# Mutating a helical minibinder against UPF0102 protein DRQ17_01990

The binder covered a surface formed by one of the target's helices, a nearby strand and turn, and the loop after the helix. Exposed phenylalanines lay there among lysines and arginines, offering both hydrophobic packing and positive charge. The target was the bacterial UPF0102 protein DRQ17_01990, possibly just one domain of it, and the binder was a 65-residue miniprotein. All structures and binding outcomes here were computed, not measured.

Target sequence: MVHAPYTGGHSDLSPKYRDIGEKTAVDFLLKKGYKILEKNFRFGKLEVDIIALKNDTIVFVEVKRREKSDFGSPEEFVDARKQRRVMKVAKFYMSRNGLFDTHHVRFDVISITGEEILHIEGAYREH

Starting binder: QSDIERMMEIAAEIVDDEEELEFFKKVFEDMMKGLPPEEREKILKKYEEELERIRRRLEARRRAQ

Structure prediction before any mutation:
Amino acid sequence: MVHAPYTGGHSDLSPKYRDIGEKTAVDFLLKKGYKILEKNFRFGKLEVDIIALKNDTIVFVEVKRREKSDFGSPEEFVDARKQRRVMKVAKFYMSRNGLFDTHHVRFDVISITGEEILHIEGAYREH
Amino acid sequence: QSDIERMMEIAAEIVDDEEELEFFKKVFEDMMKGLPPEEREKILKKYEEELERIRRRLEARRRAQ
């Protein structure tokens, strides 16, 4: 990460939302007392929608937009391949930022159906 | 074990293609710029060793295809 904080009008590090679902999820998390650390964090081809902080927990969040009738189990929101990929990103992120010794890790899903928001804390975990 | 050393070990386990390798290299080089010169020198040797391990693993995968 570059040390210089960007306070100018550049778009390279500005807090932009990828789409309305992301904005909705960010606003929801802020209201629940989370601090947003990253949006659309990438490691090569791997991506995590939101990385957030609450208390001593770093939370890796997947945002899903859903049809009204699709309220399956938390694991069904993120398939096993995607779960493994997010866990790789989490290991990298925690190590880069020196967070392993001071913070816990949690994997969440935020499912948005119209105006309804379902926040599934600890939707999956590392085995 | 320092945070940078932990990151190098994790990268060596998880990097699976050239695009991920290049991303790792950029991040690690940026982190090293934040280190004191003498600490940077010590870490550079470990970095080069881990980078070579990754390159050998990726090369072996190409040969097996």

Binder helix 1 lay along the target's helix (K88, K91, F92, S95, R96) and reached loop residues F100 and D101. Binder helix 2 covered the target's R42 to K45 stretch, plus K88, F92 and R96. Each variant was made from, and compared with, the best design so far, called the parent.

## 1. D17Q

Binder D17, in the loop between helices 1 and 2, only grazed target K45. Changing it to glutamine left predicted binding essentially unchanged, and the parent was kept.

Q17 had no lasting target contact, while binder E19 formed a salt bridge with K45 and lost touch with target G44. The neighboring acid may have made up for the missing charge.

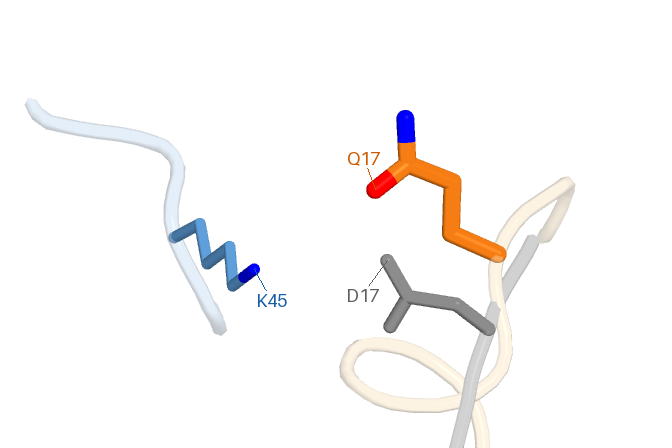
D17Q near target K45, with the old side chain in gray, the new one in orange and target residues in blue. The close-ups each come from a single predicted structure, whose polar contacts are dashed; some don't hold up in repeat predictions, and the text doesn't count them.

## 2. E19P + E20F

Both glutamates sat in binder helix 2. E19 rested against target G44 and K45, while E20 lay on target F43 and made a salt bridge with K88. The pair of mutations was predicted to destabilize the complex and was dropped.

The variant could not be placed reliably on the target. Losing acids beside lysines could have mattered, as could proline's backbone restrictions, but the effects were not separable.

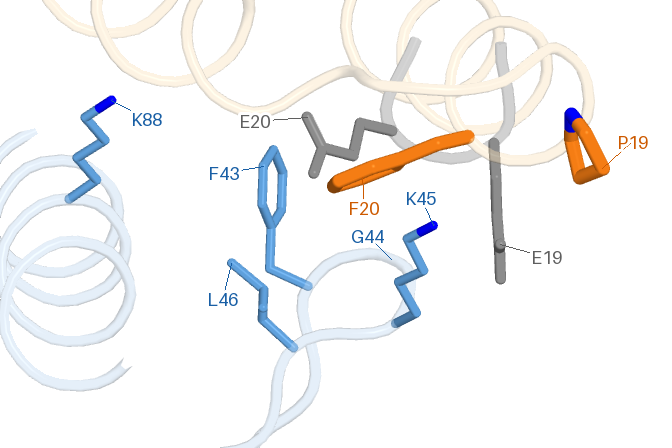
E19P + E20F with target F43, G44, K45, L46 and K88.

## 3. E19H + D30R

This variant changed binder E19, next to target G44 and K45, along with D30, a helix 2 residue with no persistent target contact. Predicted binding was reduced, so the parent stayed.

The binding mode was uncertain. Removing two acids and adding an arginine plausibly made the binder a poorer match for a basic surface.

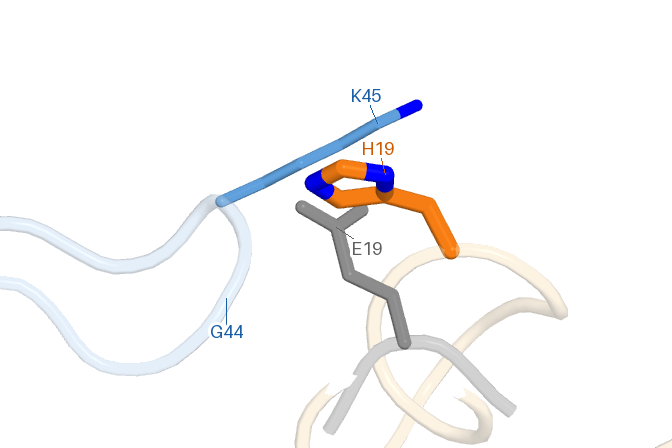
E19H beside target G44 and K45.

## 4. I10Y

Binder I10, in helix 1, touched target K91 and F100. Tyrosine there was expected to hurt and was not kept.

No dependable arrangement of the complex emerged. The long, rigid ring may have been too large for the space against the target's helix.

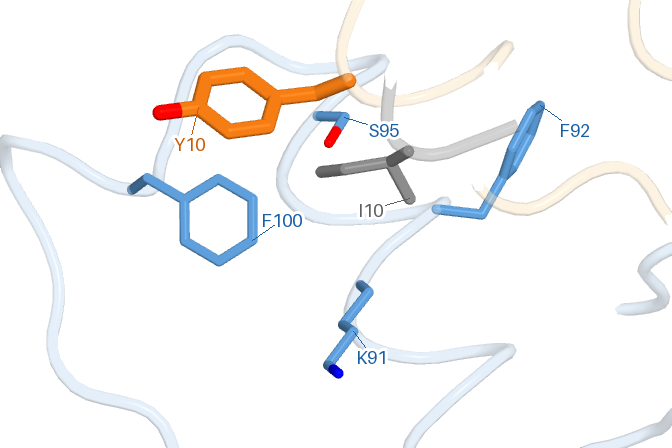
I10Y among target K91, F92, S95 and F100.

## 5. D30F

Here binder D30, which had no regular partner on the target, was changed alone. Phenylalanine reduced predicted binding, and the parent was retained.

The binder's placement became doubtful, which D30's contacts did not explain. Its charge may have helped from a distance, or an exposed ring may have suited the binder poorly.

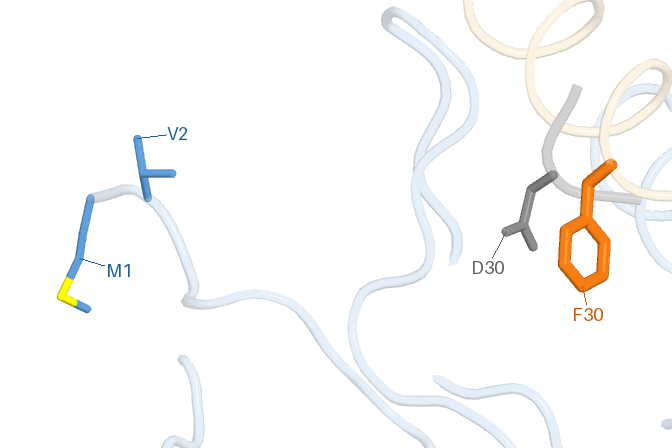
D30F with target M1 and V2.

## 6. V27K + D30L

Binder V27, in helix 2, sat against target F92 and R96, whereas D30 made no consistent contact. Together, the mutations were predicted to destabilize the complex and were discarded.

There was no trustworthy model of the interface. A lysine would probably be uncomfortable between an aromatic ring and an arginine, but replacing D30 alone had already been unfavorable, so V27K could not be singled out.

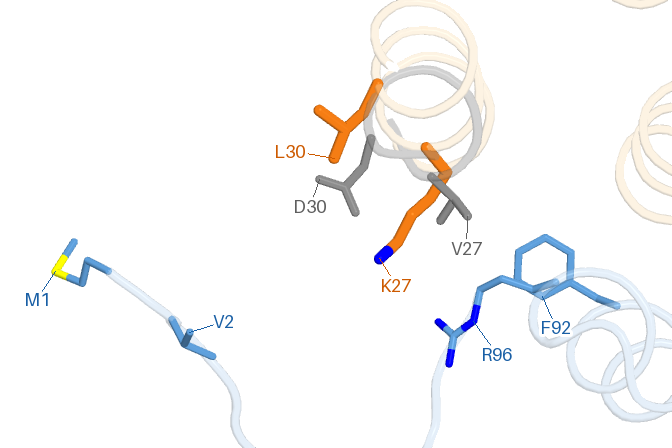
V27K + D30L with target M1, V2, F92 and R96.

## 7. M7F

Binder M7, in helix 1, contacted F92, S95 and R96 on the target's helix. Phenylalanine was predicted to stabilize the complex greatly, and this variant became the parent.

F7 touched the same residues, and binder I10 gained a contact with S95. The likely reason was a better fit: a flat ring is less flexible than methionine and can pack well against both another phenylalanine and an arginine side chain.

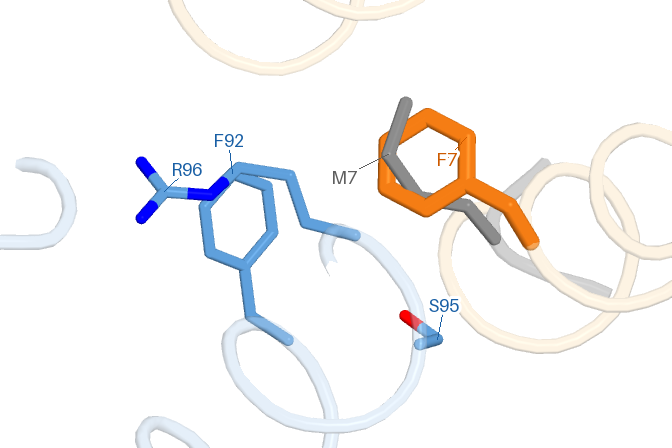
M7F against target F92, S95 and R96.

## 8. I14K

In the new parent, binder I14 at the end of helix 1 touched target F43, K88, K91 and F92 and made a backbone hydrogen bond to K88. With lysine in its place, predicted binding fell sharply, so the mutation was rejected.

K14 kept the hydrogen bond and the contacts with K91 and F92, but no longer packed against F43 or K88. Binder I10 traded target S95 for F92. The loss probably came from thinner hydrophobic packing and a positive charge placed beside target lysines.

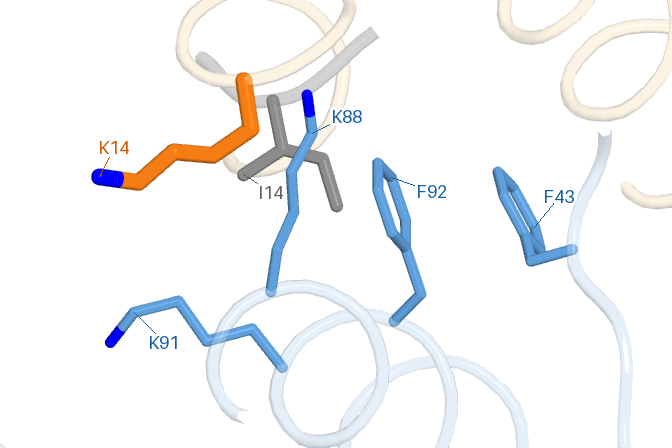
I14K among target F43, K88, K91 and F92.

## 9. E20F

Binder E20, which rested on target F43 and paired with K88, was now mutated on its own. Phenylalanine was expected to hurt badly, and the parent stood.

The position of the binder could not be established. A ring might in principle pack against F43, but it could not replace the salt bridge.

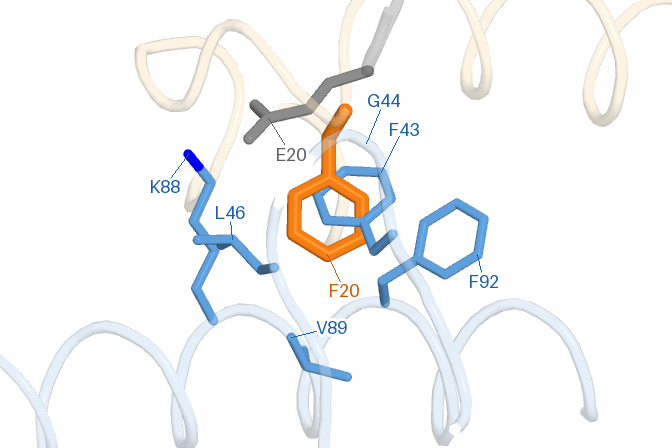
E20F laid onto the earlier design's pose, with target F43, G44, L46, K88, V89 and F92.

## 10. E20D

Aspartate kept the charge of binder E20 but shortened the side chain that met target F43 and K88. This was predicted to destabilize the complex severely and was not adopted.

The docking was again unreliable. Charge alone apparently was not enough: glutamate's extra methylene may have been needed to cover F43 while reaching K88, and aspartate is also less favorable in a helix.

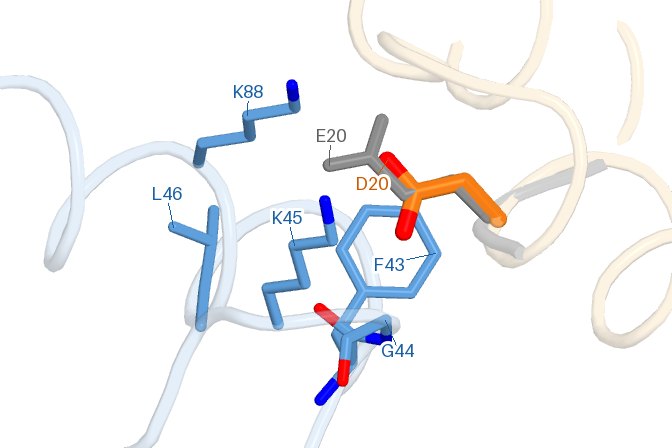
E20D laid onto the earlier design's pose, with target F43, G44, K45, L46 and K88.

## 11. E19S + E20V

In this parent, binder E19 touched target K45, and E20 still engaged F43 and K88. Predicted binding was much reduced by the double mutation, which was set aside.

No credible bound structure was obtained. Valine has neither the reach nor the charge of glutamate, so losing E20 could have been enough, leaving the effect of E19S unknown.

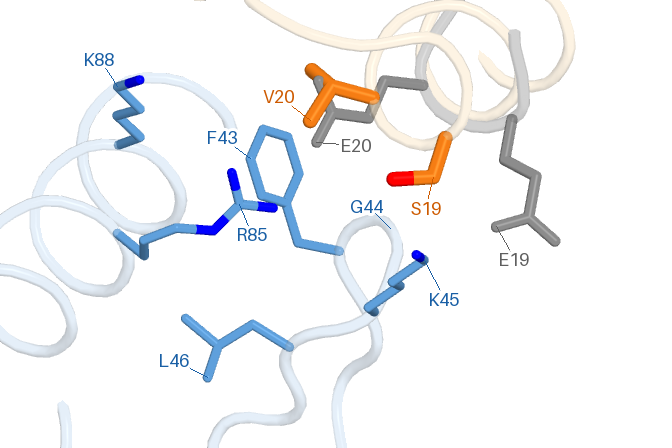
E19S + E20V with target F43, G44, K45, L46, R85 and K88.

## 12. D3P + I10V

Binder D3, near the start of helix 1, brushed target G98, and I10 contacted target K91, S95 and F100. The combination was expected to help and became the new parent.

P3 lightly touched S95, while V10 kept K91 and S95 but lost F100. Proline is often tolerated in a helix's first turn, and the smaller valine may have eased crowding, which would agree with the tyrosine result. Neither mutation was tested alone, so the credit belonged to the pair.

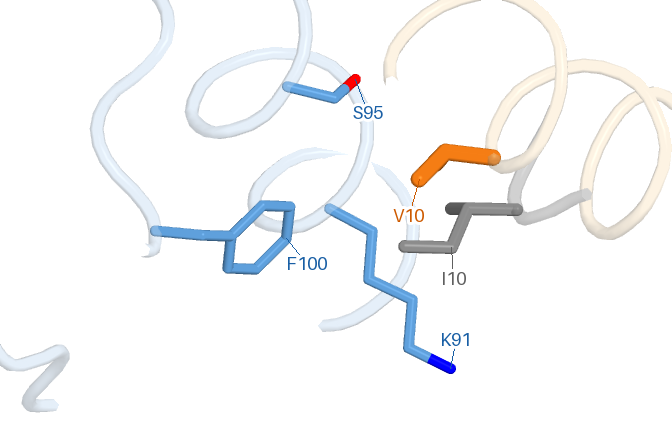
I10V beside target K91, S95 and F100.

## 13. A11S

Binder A11, in helix 1, had no sustained contact with the target. Serine improved predicted binding, and the mutation was carried forward.

S11 made no steady contact either, but binder M31 in helix 2 now lay against target R96. A small shift between the binder's helices could have been responsible, though the contacts did not show how.

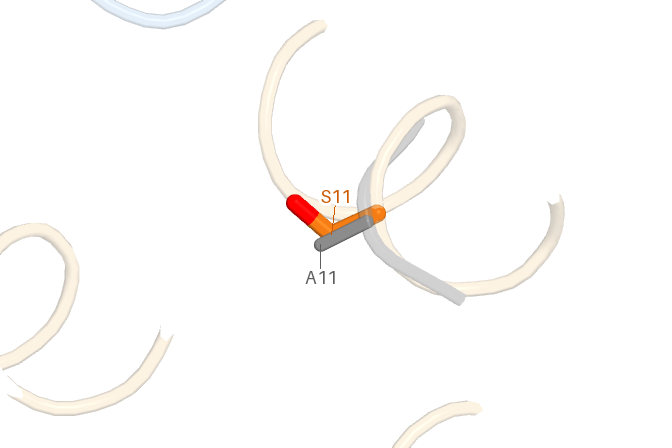
A11S, with no target residue close enough to be drawn.

## 14. F23A

Binder F23, in helix 2, spread across target R42, F43, G44 and F92. Cutting it back to alanine left predicted binding about the same, and the parent was unchanged.

A23 still touched F43 and F92 but not R42 or G44. The ring's additional contacts apparently contributed little, a reminder that a residue can touch a lot of target without being essential.

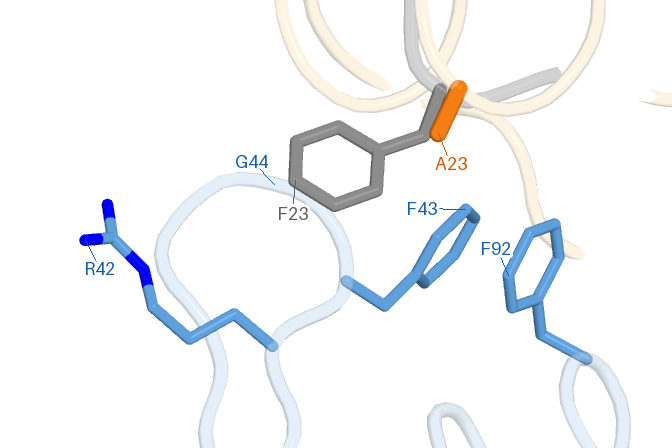
F23A with target R42, F43, G44 and F92.

## 15. E20K

This mutation reversed the charge of binder E20, the residue lying on target F43 and salt-bridged to K88. It was predicted to destabilize the complex strongly and was dropped.

The resulting placement was too uncertain to interpret. Lysine has the length but would likely repel K88. With the other substitutions here, this suggested that the position needed both reach and negative charge.

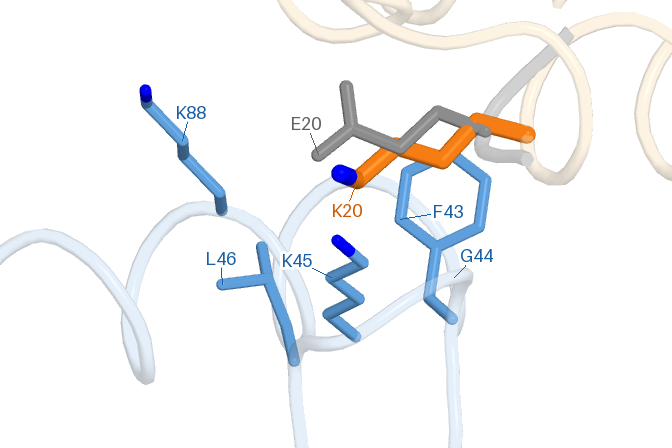
E20K with target F43, G44, K45, L46 and K88.

## 16. R6Y + E19Y

Binder R6, in helix 1, leaned on target F100 and made a salt bridge with D101, while E19 touched target G44 and K45. Introducing both tyrosines was expected to hurt, so the parent remained.

Y6 and Y19 kept those packing contacts, but the D101 salt bridge was gone. Binder F23 also lost target F92, and binder M31 lost R96. The missing charge pair was a plausible cause, although either mutation could have contributed.

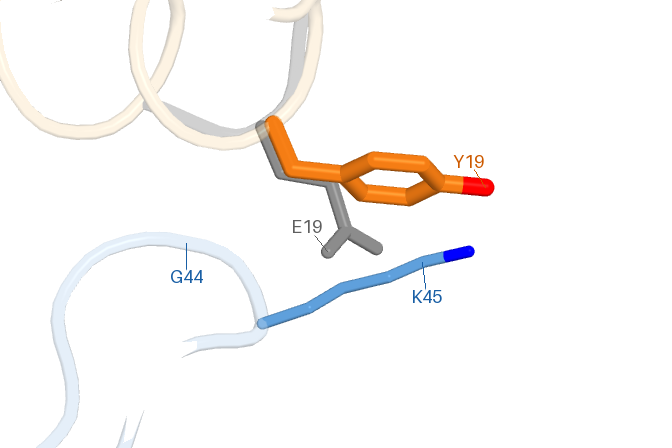
E19Y beside target G44 and K45.

## 17. F24W

Binder F24, in helix 2, made only glancing contact with target F92. Tryptophan greatly reduced predicted binding and was not kept.

W24 also just skimmed F92, but contacts disappeared elsewhere: binder R6 with target F100, F23 with G44, and M31 with R96. Such scattered losses suggested that the larger ring disturbed the arrangement of the binder's helices.

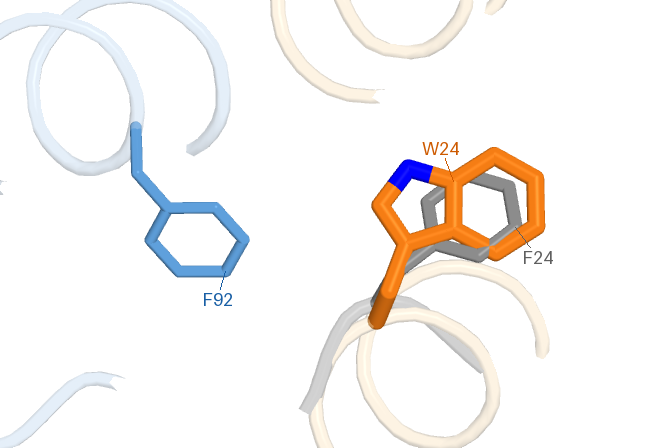
F24W near target F92.

## The best design

The best design was variant 13, carrying D3P + M7F + I10V + A11S. Its predicted binding was far better than that of the starting binder, and its interface was modelled with confidence.

Final binder: QSPIERFMEVSAEIVDDEEELEFFKKVFEDMMKGLPPEEREKILKKYEEELERIRRRLEARRRAQ

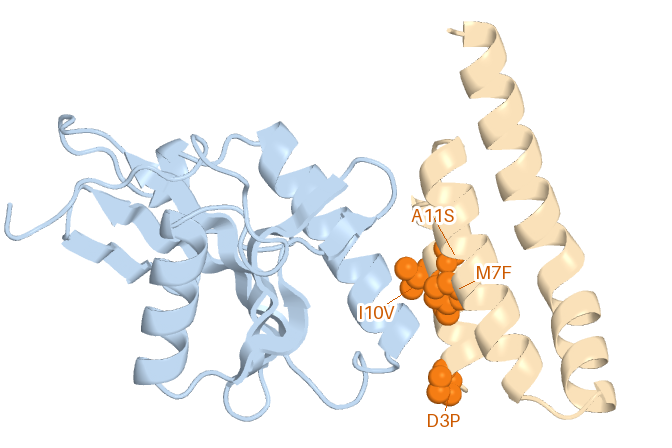
The final complex, with the target in pale blue, the binder in pale orange and side chains that differ from the start as orange spheres.

## What this target wants from a binder

The predictions favored hydrophobic coverage of target F92 and F43. That meant phenylalanine at binder position 7, against target F92, S95 and R96, and a nonpolar residue such as isoleucine at 14. Position 10 suited a modest aliphatic side chain, with valine favored in combination with P3. Binder V27 and M31 completed the packing at target R96, while position 23 tolerated alanine. Serine was preferred to alanine at 11, apparently for indirect reasons.

Among charged residues, the clearest preference was for glutamate at binder position 20, spanning target F43 and K88, where even aspartate fared poorly. The best design also kept salt bridges from binder D16 to target K88 and from binder R6 to target D101, though neither was tested in isolation. Every variant replacing binder E19 or D30 lost ground, but only D30 was changed alone.

The predictions argued against lysine at binder positions 14 and 20, beside target K88, and against enlarging position 10 to tyrosine or position 24 to tryptophan.